User: The target is Glutaredoxin, a bacterial protein (the sequence may be one domain of it). Target sequence: MQVLSYGTSWCAQTQLLRRLLDRLGVPYRYVDLETHPEVHPTLRFLTGGRLSHPVVYVGGEVLVEPTPAELERALWRRGYLWW
The binder is a 76-residue minibinder. Starting design: QSLQEVFRSTRAFAEKWAEIAEKVRRGELDESGAEEIEIKIEIAIQLAEMNAKMARRAGDEENYRLFMELIRRLSA

Structure prediction before any mutation:
């Protein structure tokens, strides 16, 4: 399943997590919240009503504002990394 | 924002893009913007997946089956 990275272009944490995915060689699609309002109702519900970001969808698991370590652990747990 | 309002919003979006995906498979769309269509279909699949899980956790079998069918139509 594809990894999706939700966030904004001006959010440093969004871009930090994207760079981590690039370094790990994990394919993903970036979805910008300012140009894709269709995702807002679902993400707002999943983040407690505030539309918190970044959000990363990893093989069925939704990560809200993960640290790099949390994202990497989820990638291991979901089978996106071999080591 | 109620869970049912979220389901309605996602159903509307995913249904629209399921119909577009079916038209594309049938060769019925003249394609300028093929990249945007691919992006929208992918987003629709992921939103439908998230909403199916939300419905299952809420015990909403009707919405669960609806979103699973939309995923099938979008992914075919």
């Amino acid at each position: 399943m594809q990894v999706l990275s939700y966030g904004t272009s001006w959010c440093a944490q969004t871009q930090l997590l994207r760079r981590l995915l690039d370094r790990l060689g994990v394919p993903y699609r970036y979805v910008d919240l300012e140009t894709h309002p269709e995702v807002h109702p679902t993400l707002r519900f999943l983040t407690g009503g505030r539309l918190s970001h970044p959000v990363v969808y990893v093989g069925g698991e939704v990560l809200v504002e993960p640290t790099p370590a949390e994202l990497e652990r989820a990638l291991w747990r979901r089978g996106y990394l071999w080591w | 924002q109620s869970l049912q309002e979220v389901f309605r919003s996602t159903r509307a979006f995913a249904e629209k893009w399921a119909e577009i995906a079916e038209k594309v498979r049938r060769g019925e769309l003249d394609e300028s913007g093929a990249e945007e269509i691919e992006i929208k279909i992918e987003i629709a699949i992921q939103l439908a997946e998230m909403n199916a899980k939300m419905a299952r956790r809420a015990g909403d079998e009707e919405n669960y089956r609806l979103f699973m069918e939309l995923i099938r139509r979008l992914s075919a």
Every structure and every binding outcome discussed here is computed, not measured in a laboratory. The first design makes two changes on the binder's helix 2, K40R/M50Y. K40 forms a salt bridge with the target's E38, and M50 packs against the target's Y6, T42, Y57 and V62. Is the K40R/M50Y variant predicted to bind worse than the starting design?

Reply: Yes, much worse by prediction, so the starting design remains the best so far. R40 keeps the salt bridge to the target's E38 and adds packing on its H36. Y50 still reaches Y57 and V62, gains L46 and a hydrogen bond to the backbone of V62, but loses Y6 and T42. A flexible, greasy methionine probably suits this apolar pocket better than a rigid ring with a polar hydroxyl, though with two changes made together the blame can't be assigned.

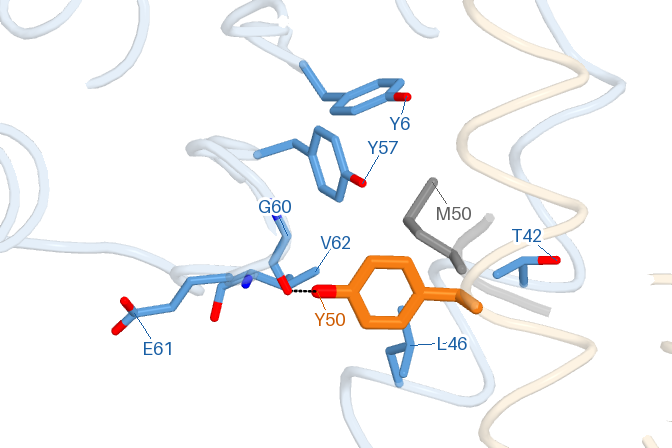
Close-up of M50Y, with the old side chain in gray, the new one in orange and the target's residues, including Y6, T42, Y57 and V62, in blue. Each close-up shows one of several predicted models, with close polar atoms joined by dashes; the text follows the consensus of the predictions, so the two can differ.

User: Next is L47E/E49R, also on helix 2. L47 packs on the target's E38, V39 and T42, while E49 hydrogen-bonds to its Y57. Is this an upgrade over the best design so far for predicted binding?

Reply: No, it's predicted to be a steep downgrade, and the starting design stays in place. E47 keeps some packing on V39 and gains a hydrogen bond to T42, but R49 makes no steady contact with the target. One likely factor is the new negative charge at 47, close to the target's own E38. The loss of the hydrogen bond to Y57 may matter too, and the pair can't be separated.

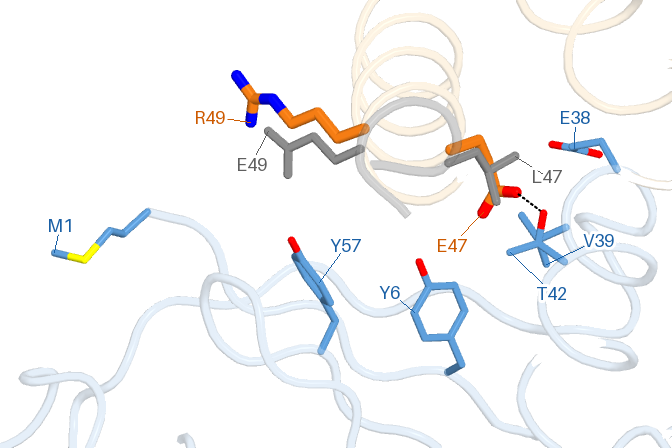
Close-up of L47E/E49R near the target's E38, V39, T42 and Y57.

User: On helix 1, F7Y adds a hydroxyl to a residue that makes no steady contact with the target. Which way does the predicted affinity move?

Reply: Nowhere; the prediction is about level, and the best design so far is unchanged. Y7 doesn't contact the target either, so a small change in polarity here probably has little to act on.

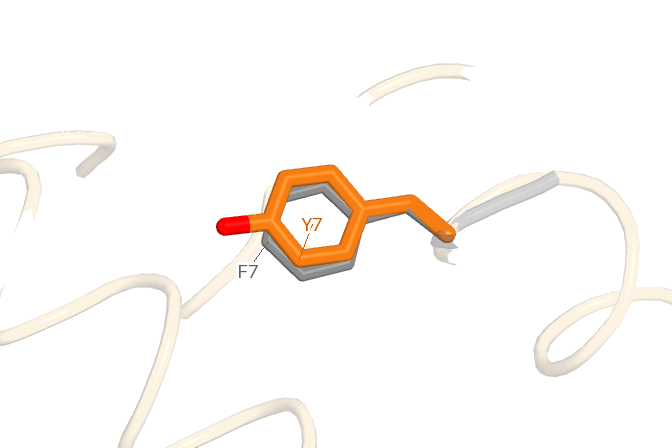
Close-up of F7Y, with no target residue close enough to be drawn.

User: Back on helix 2, E42 packs on the target's R29 and forms a salt bridge with it. E42I removes that charge. Is the variant predicted to bind worse than the best design so far?

Reply: No, it's predicted to bind better, and E42I is carried forward. I42 gives up the salt bridge and packs on the target's L4 instead, while the binder's M50 picks up packing on L43. The likely reason is that a greasy side chain beside L4 is worth more here than one charge pair at the surface.

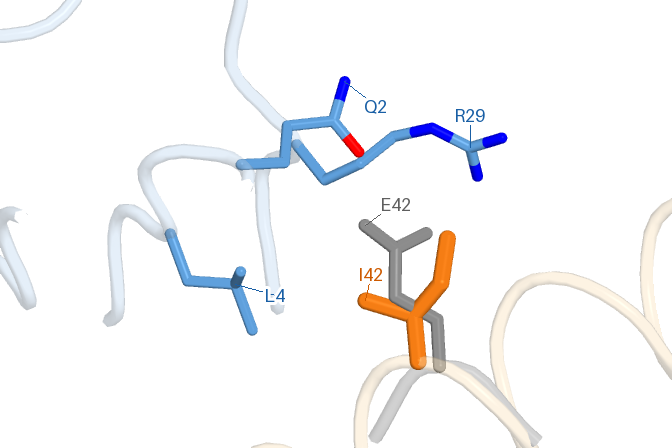
Close-up of E42I near the target's Q2, L4 and R29.

User: The next design joins two helix 2 changes, I39F/K53M. I39 packs on the target's R29. K53 hydrogen-bonds to the backbone of its G60. Is the pair an upgrade for predicted binding?

Reply: Yes, a predicted upgrade, and both changes are kept. F39 packs on V31 as well as R29, while M53 loses the hydrogen bond and only grazes G60 and V62. The larger aromatic surface at 39 is a plausible source of the gain, but since the two changes arrive together, neither can be given the credit.

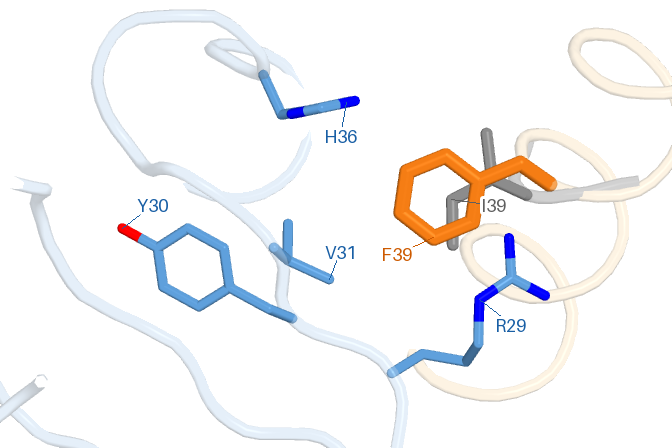
Close-up of I39F near the target's R29, Y30, V31 and H36.

User: Now E38Y/F39K. The binder's E38 forms a salt bridge with the target's R29, and F39 packs on R29 and V31. Which direction does the predicted affinity take?

Reply: Sharply downward, so the best design so far holds. Y38 makes no steady contact, and K39 merely brushes the target's H36. Swapping an aromatic for a charged lysine probably costs packing on V31 and places a positive charge near R29. The loss of the binder's E38 could also contribute; this design alone can't say.

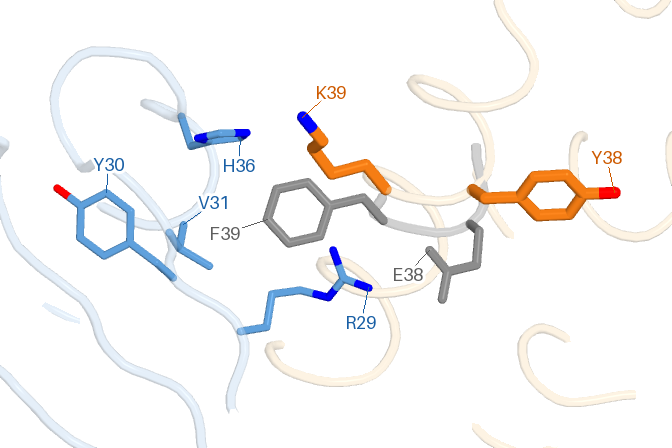
Close-up of E38Y/F39K near the target's R29, Y30, V31 and H36.

User: Q46, in the middle of helix 2, packs on the target's L4 and Y57. Q46L keeps a similar size but drops the polar group. Is it predicted to bind worse than the best design so far?

Reply: Yes, far worse, and it isn't carried forward. Oddly, L46 still packs on the target's L4 and Y57 and adds Q2, although the binder's M50 loses its packing on the target's L46. The contacts don't fully explain so large a drop; a need for some polarity at this position is a reasonable inference.

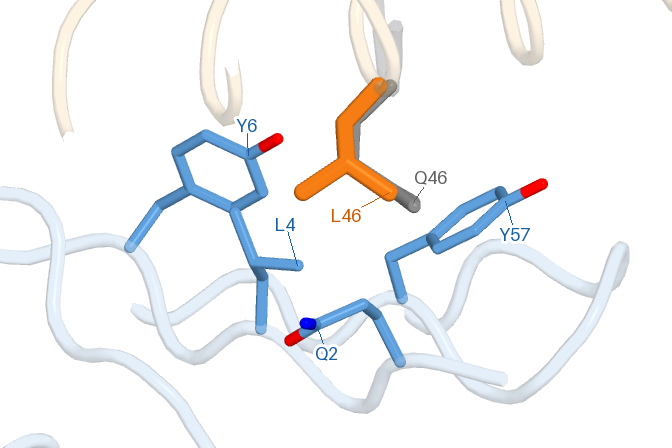
Close-up of Q46L near the target's Q2, L4, Y6 and Y57.

User: V6W/E49L changes both helices. V6, on helix 1, packs on the target's P41, T42 and F45; E49, on helix 2, hydrogen-bonds to its Y57. Is this an upgrade in predicted binding?

Reply: No, a severe downgrade by prediction, and the best design so far stands. W6 keeps P41 and F45 but trades T42 for R44. L49 can't make the hydrogen bond and only skims M1 and Y57. Too much bulk at 6 and lost polarity at 49 are both plausible causes, and this design doesn't separate them.

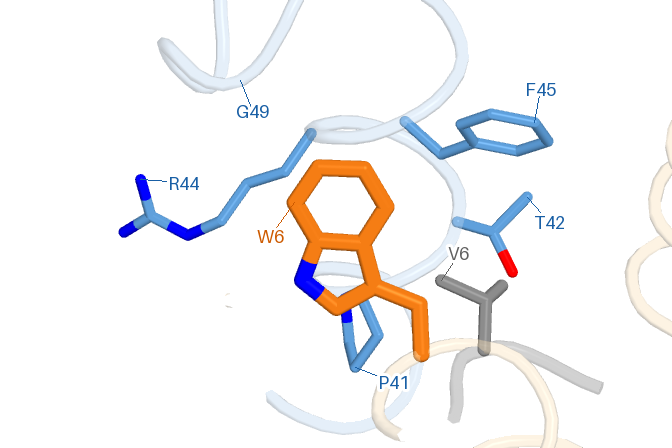
Close-up of V6W near the target's P41, T42, R44, F45 and G49.

User: What about V6M/I42S? V6 packs on the target's P41, T42 and F45, and I42 lightly touches its Q2, L4 and R29. Which way does predicted affinity go?

Reply: Down, and by a lot, so nothing changes in the best design so far. M6 makes the same contacts as V6, while S42 loses the touch on L4. The small, polar serine gives up greasy surface, which may be part of the cost, but the contacts explain little of the size of the drop, and the changes remain tangled.

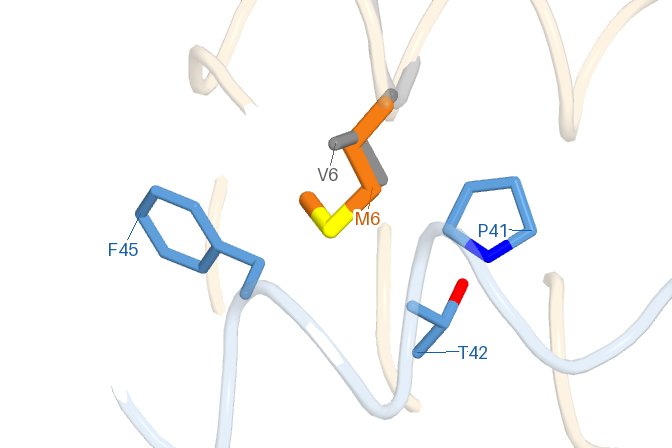
Close-up of V6M near the target's P41, T42 and F45.

User: F39L/M50K is another helix 2 pair. F39 packs on the target's R29 and V31, and M50 on its T42, L46, Y57 and V62. Is the variant predicted to be a worse binder?

Reply: Yes, much worse, and the pair is dropped. L39 keeps R29 but loses V31. K50 still packs on L46, Y57 and V62 and gains a hydrogen bond to the backbone of G60, yet loses T42. Placing a charge among largely apolar neighbors is a likely penalty, with the smaller side chain at 39 a possible second one.

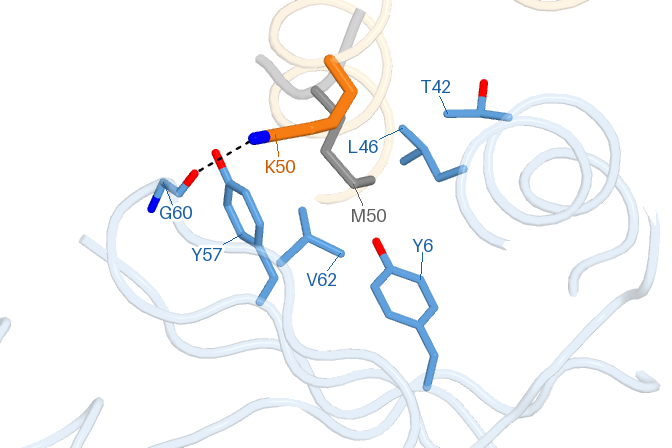
Close-up of M50K near the target's Y6, T42, L46, Y57, G60 and V62.

User: V6E alters helix 1 alone, where V6 packs on the target's P41, T42 and F45. Is it an upgrade for predicted binding?

Reply: No, it's a large predicted downgrade, and V6 stays. E6 holds on to P41 and T42 and even gains hydrogen bonds to T42's side chain and backbone, but its packing on F45 is gone. With only one change, the fault lies with the substitution itself: a negative charge probably pays too much to sit in a greasy spot.

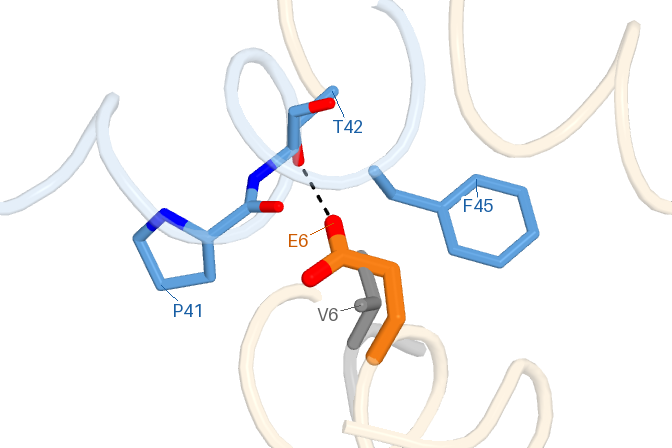
Close-up of V6E near the target's P41, T42 and F45.

User: S9, one turn along helix 1, packs on the target's P41. S9W makes it far larger. Where does the predicted affinity go?

Reply: Nowhere much; the two are predicted to be comparable, and the best design so far keeps its serine. W9 packs on the target's E38 as well as P41. The extra surface seems to bring no clear return, perhaps because this site lies at the edge of the contact area.

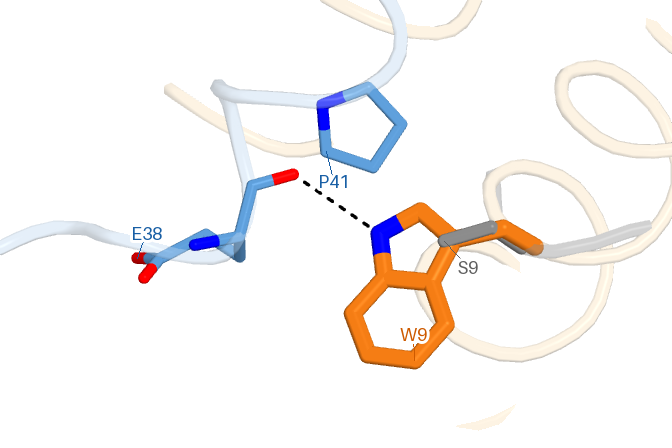
Close-up of S9W near the target's E38 and P41.

User: Position 46 again, this time Q46N, which shortens the side chain but keeps its amide. Q46 packs on the target's L4 and Y57. Is the variant predicted to bind worse?

Reply: No, better, and Q46N joins the best design so far. N46 keeps the packing on L4 and Y57 and adds a hydrogen bond to the target's Y6, while the binder's E49 now packs on Y57 too. The added hydrogen bond is the likely benefit, and it fits with the poor prediction for leucine here.

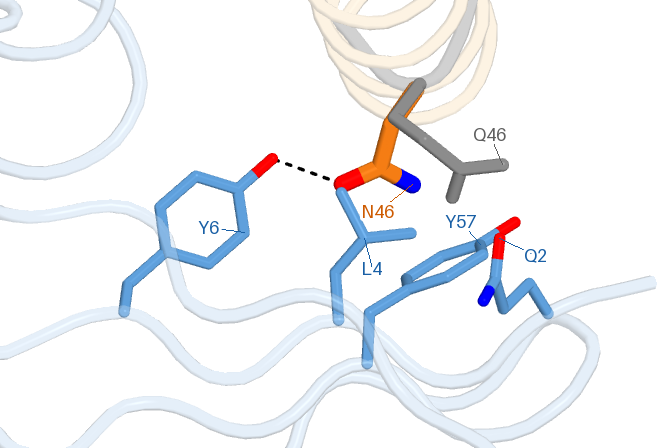
Close-up of Q46N near the target's Q2, L4, Y6 and Y57.

User: The binder's E38 now only grazes the target's R29. E38N removes its charge. Is that an upgrade in predicted binding?

Reply: No, a sideways move by prediction, so E38 is retained. N38 grazes R29 just as lightly. With so little contact, the charge probably contributes little.

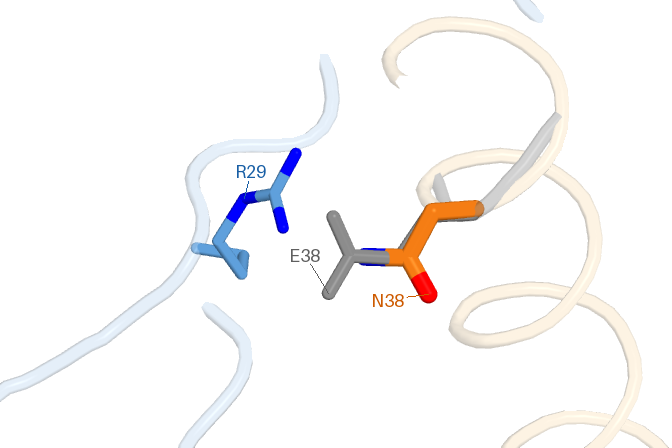
Close-up of E38N near the target's R29.

User: And E38D, which keeps the charge on a shorter side chain at that same R29-facing position?

Reply: The predicted affinity stays put, and so does the best design so far. D38 makes no steady contact with the target, though the binder's I42 now packs on R29. This again suggests that position 38 is tolerant.

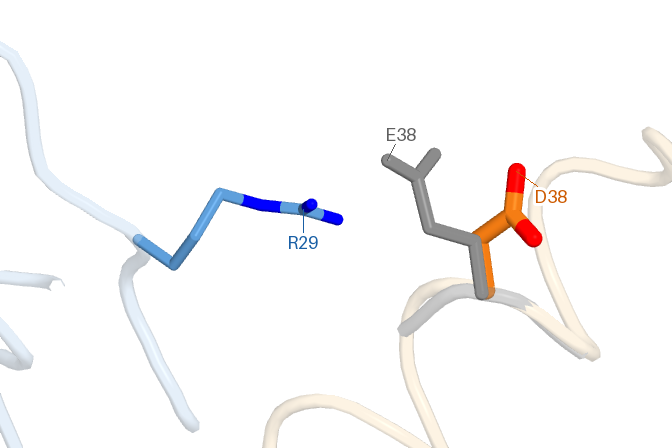
Close-up of E38D near the target's R29.

User: F13, on helix 1, packs on the target's E38. Is F13H predicted to bind worse than the best design so far?

Reply: No, they're predicted to be comparable, and F13 remains. H13 packs on E38 as well; the binder's L47 gains contact there while S9 loses P41. Both side chains are aromatic rings, which may be why the swap matters so little.

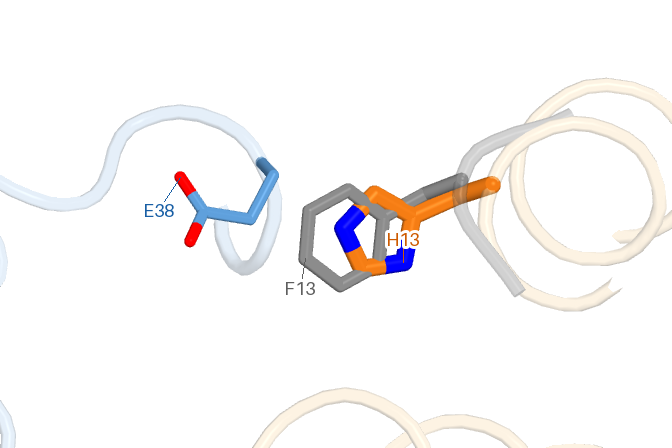
Close-up of F13H near the target's E38.

User: V6I adds a little greasy bulk on helix 1, where V6 now packs on the target's P41 and T42. Is it an upgrade?

Reply: No, it's predicted to be about even, and valine is kept. I6 packs on P41 and F45 rather than P41 and T42. Isoleucine is close to valine in shape and character, so a similar result is unsurprising.

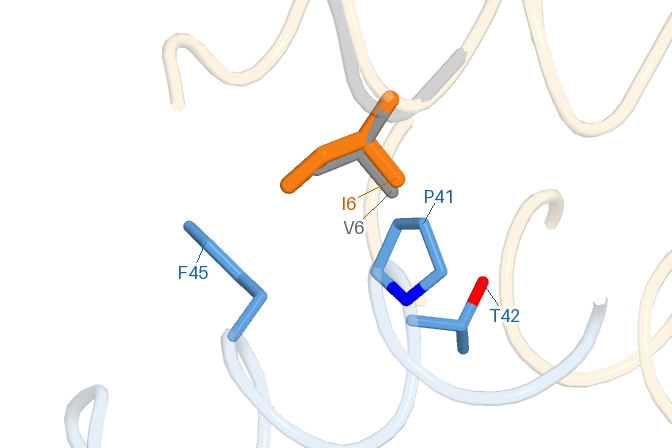
Close-up of V6I near the target's P41, T42 and F45.

User: K40H replaces the helix 2 lysine that forms a salt bridge with the target's E38. Which way does the predicted affinity move?

Reply: It barely moves, and K40 stays in the best design so far. H40 only brushes the target's H36 and E38, so the salt bridge is lost. That bridge is probably exposed enough to be worth little.

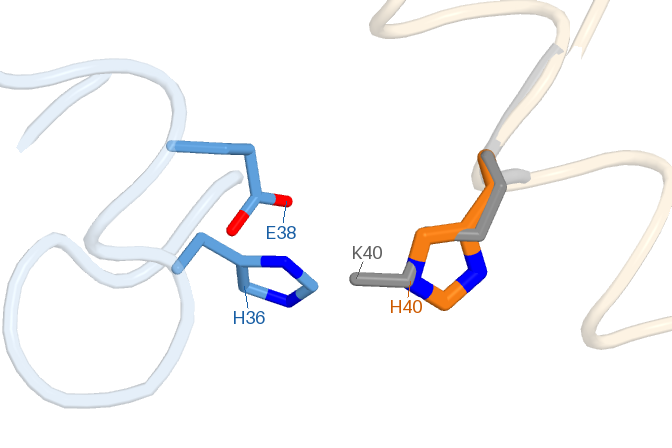
Close-up of K40H near the target's H36 and E38.

User: M50Y returns, now by itself. M50 packs on the target's Y6, T42, L46, Y57 and V62. Is the variant predicted to bind worse?

Reply: Yes, far worse, and M50 is kept. Y50 retains T42, L46, Y57 and V62 but loses Y6. Here tyrosine alone carries the penalty, which makes it a likely culprit in the earlier pair as well. Its rigid ring and polar hydroxyl probably fit poorly where methionine can flex.

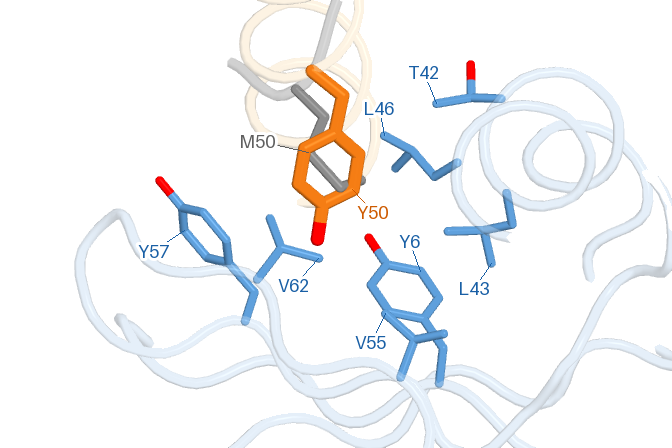
Close-up of M50Y near the target's Y6, T42, L43, L46, V55, Y57 and V62.

User: Which design is the overall best, and how does it compare with the start?

Reply: It is the one carrying E42I, I39F, K53M and Q46N, predicted to bind far better than the starting design, with a confidently modelled interface. Final design: QSLQEVFRSTRAFAEKWAEIAEKVRRGELDESGAEEIEFKIIIAINLAEMNAMMARRAGDEENYRLFMELIRRLSA

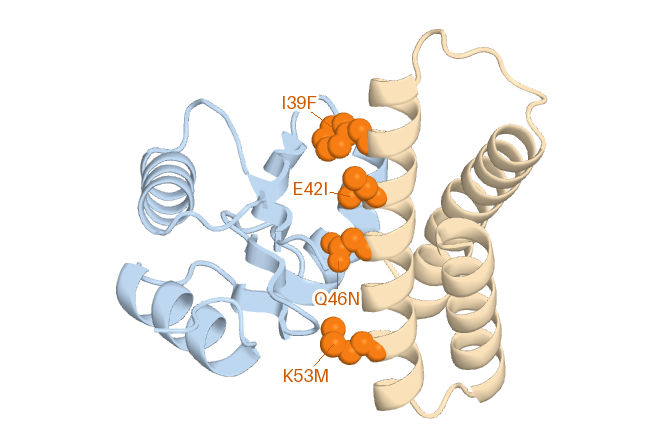
The whole final complex, with the target in pale blue, the binder in pale orange and the side chains that differ from the start as orange spheres.

User: So what does this target want from a binder?

Reply: The predictions favor two helices that pair greasy packing with a few well-placed polar groups. On helix 2, M50 is central: it sits among the target's Y6, T42, L46, Y57 and V62, and calls for a flexible, uncharged side chain. Tyrosine fails there by itself, and lysine fares badly in a pair. Position 46 wants a small amide, with asparagine favored over glutamine and leucine strongly disfavored.

Position 42 favors isoleucine over glutamate, beside the target's L4. Position 39 seems to suit a large aromatic against R29 and V31, but every test there came with a second change, so that lesson is tentative. So are those for L47 and E49, where keeping the greasy contact with V39 and T42 and the hydrogen bond to Y57 looks prudent.

On helix 1, position 6 needs a compact, greasy residue against P41, T42 and F45. Valine and isoleucine are predicted to be equivalent, glutamate is clearly disfavored, and tryptophan and methionine appear only in poor pairs.

Elsewhere there is freedom: single changes at 7, 9, 13, 38 and 40 hardly shift the prediction. Above all, avoid putting charge into the greasy center, and don't judge a change by its contact count: several variants keep most of their contacts, or gain hydrogen bonds, and are still predicted to bind much worse.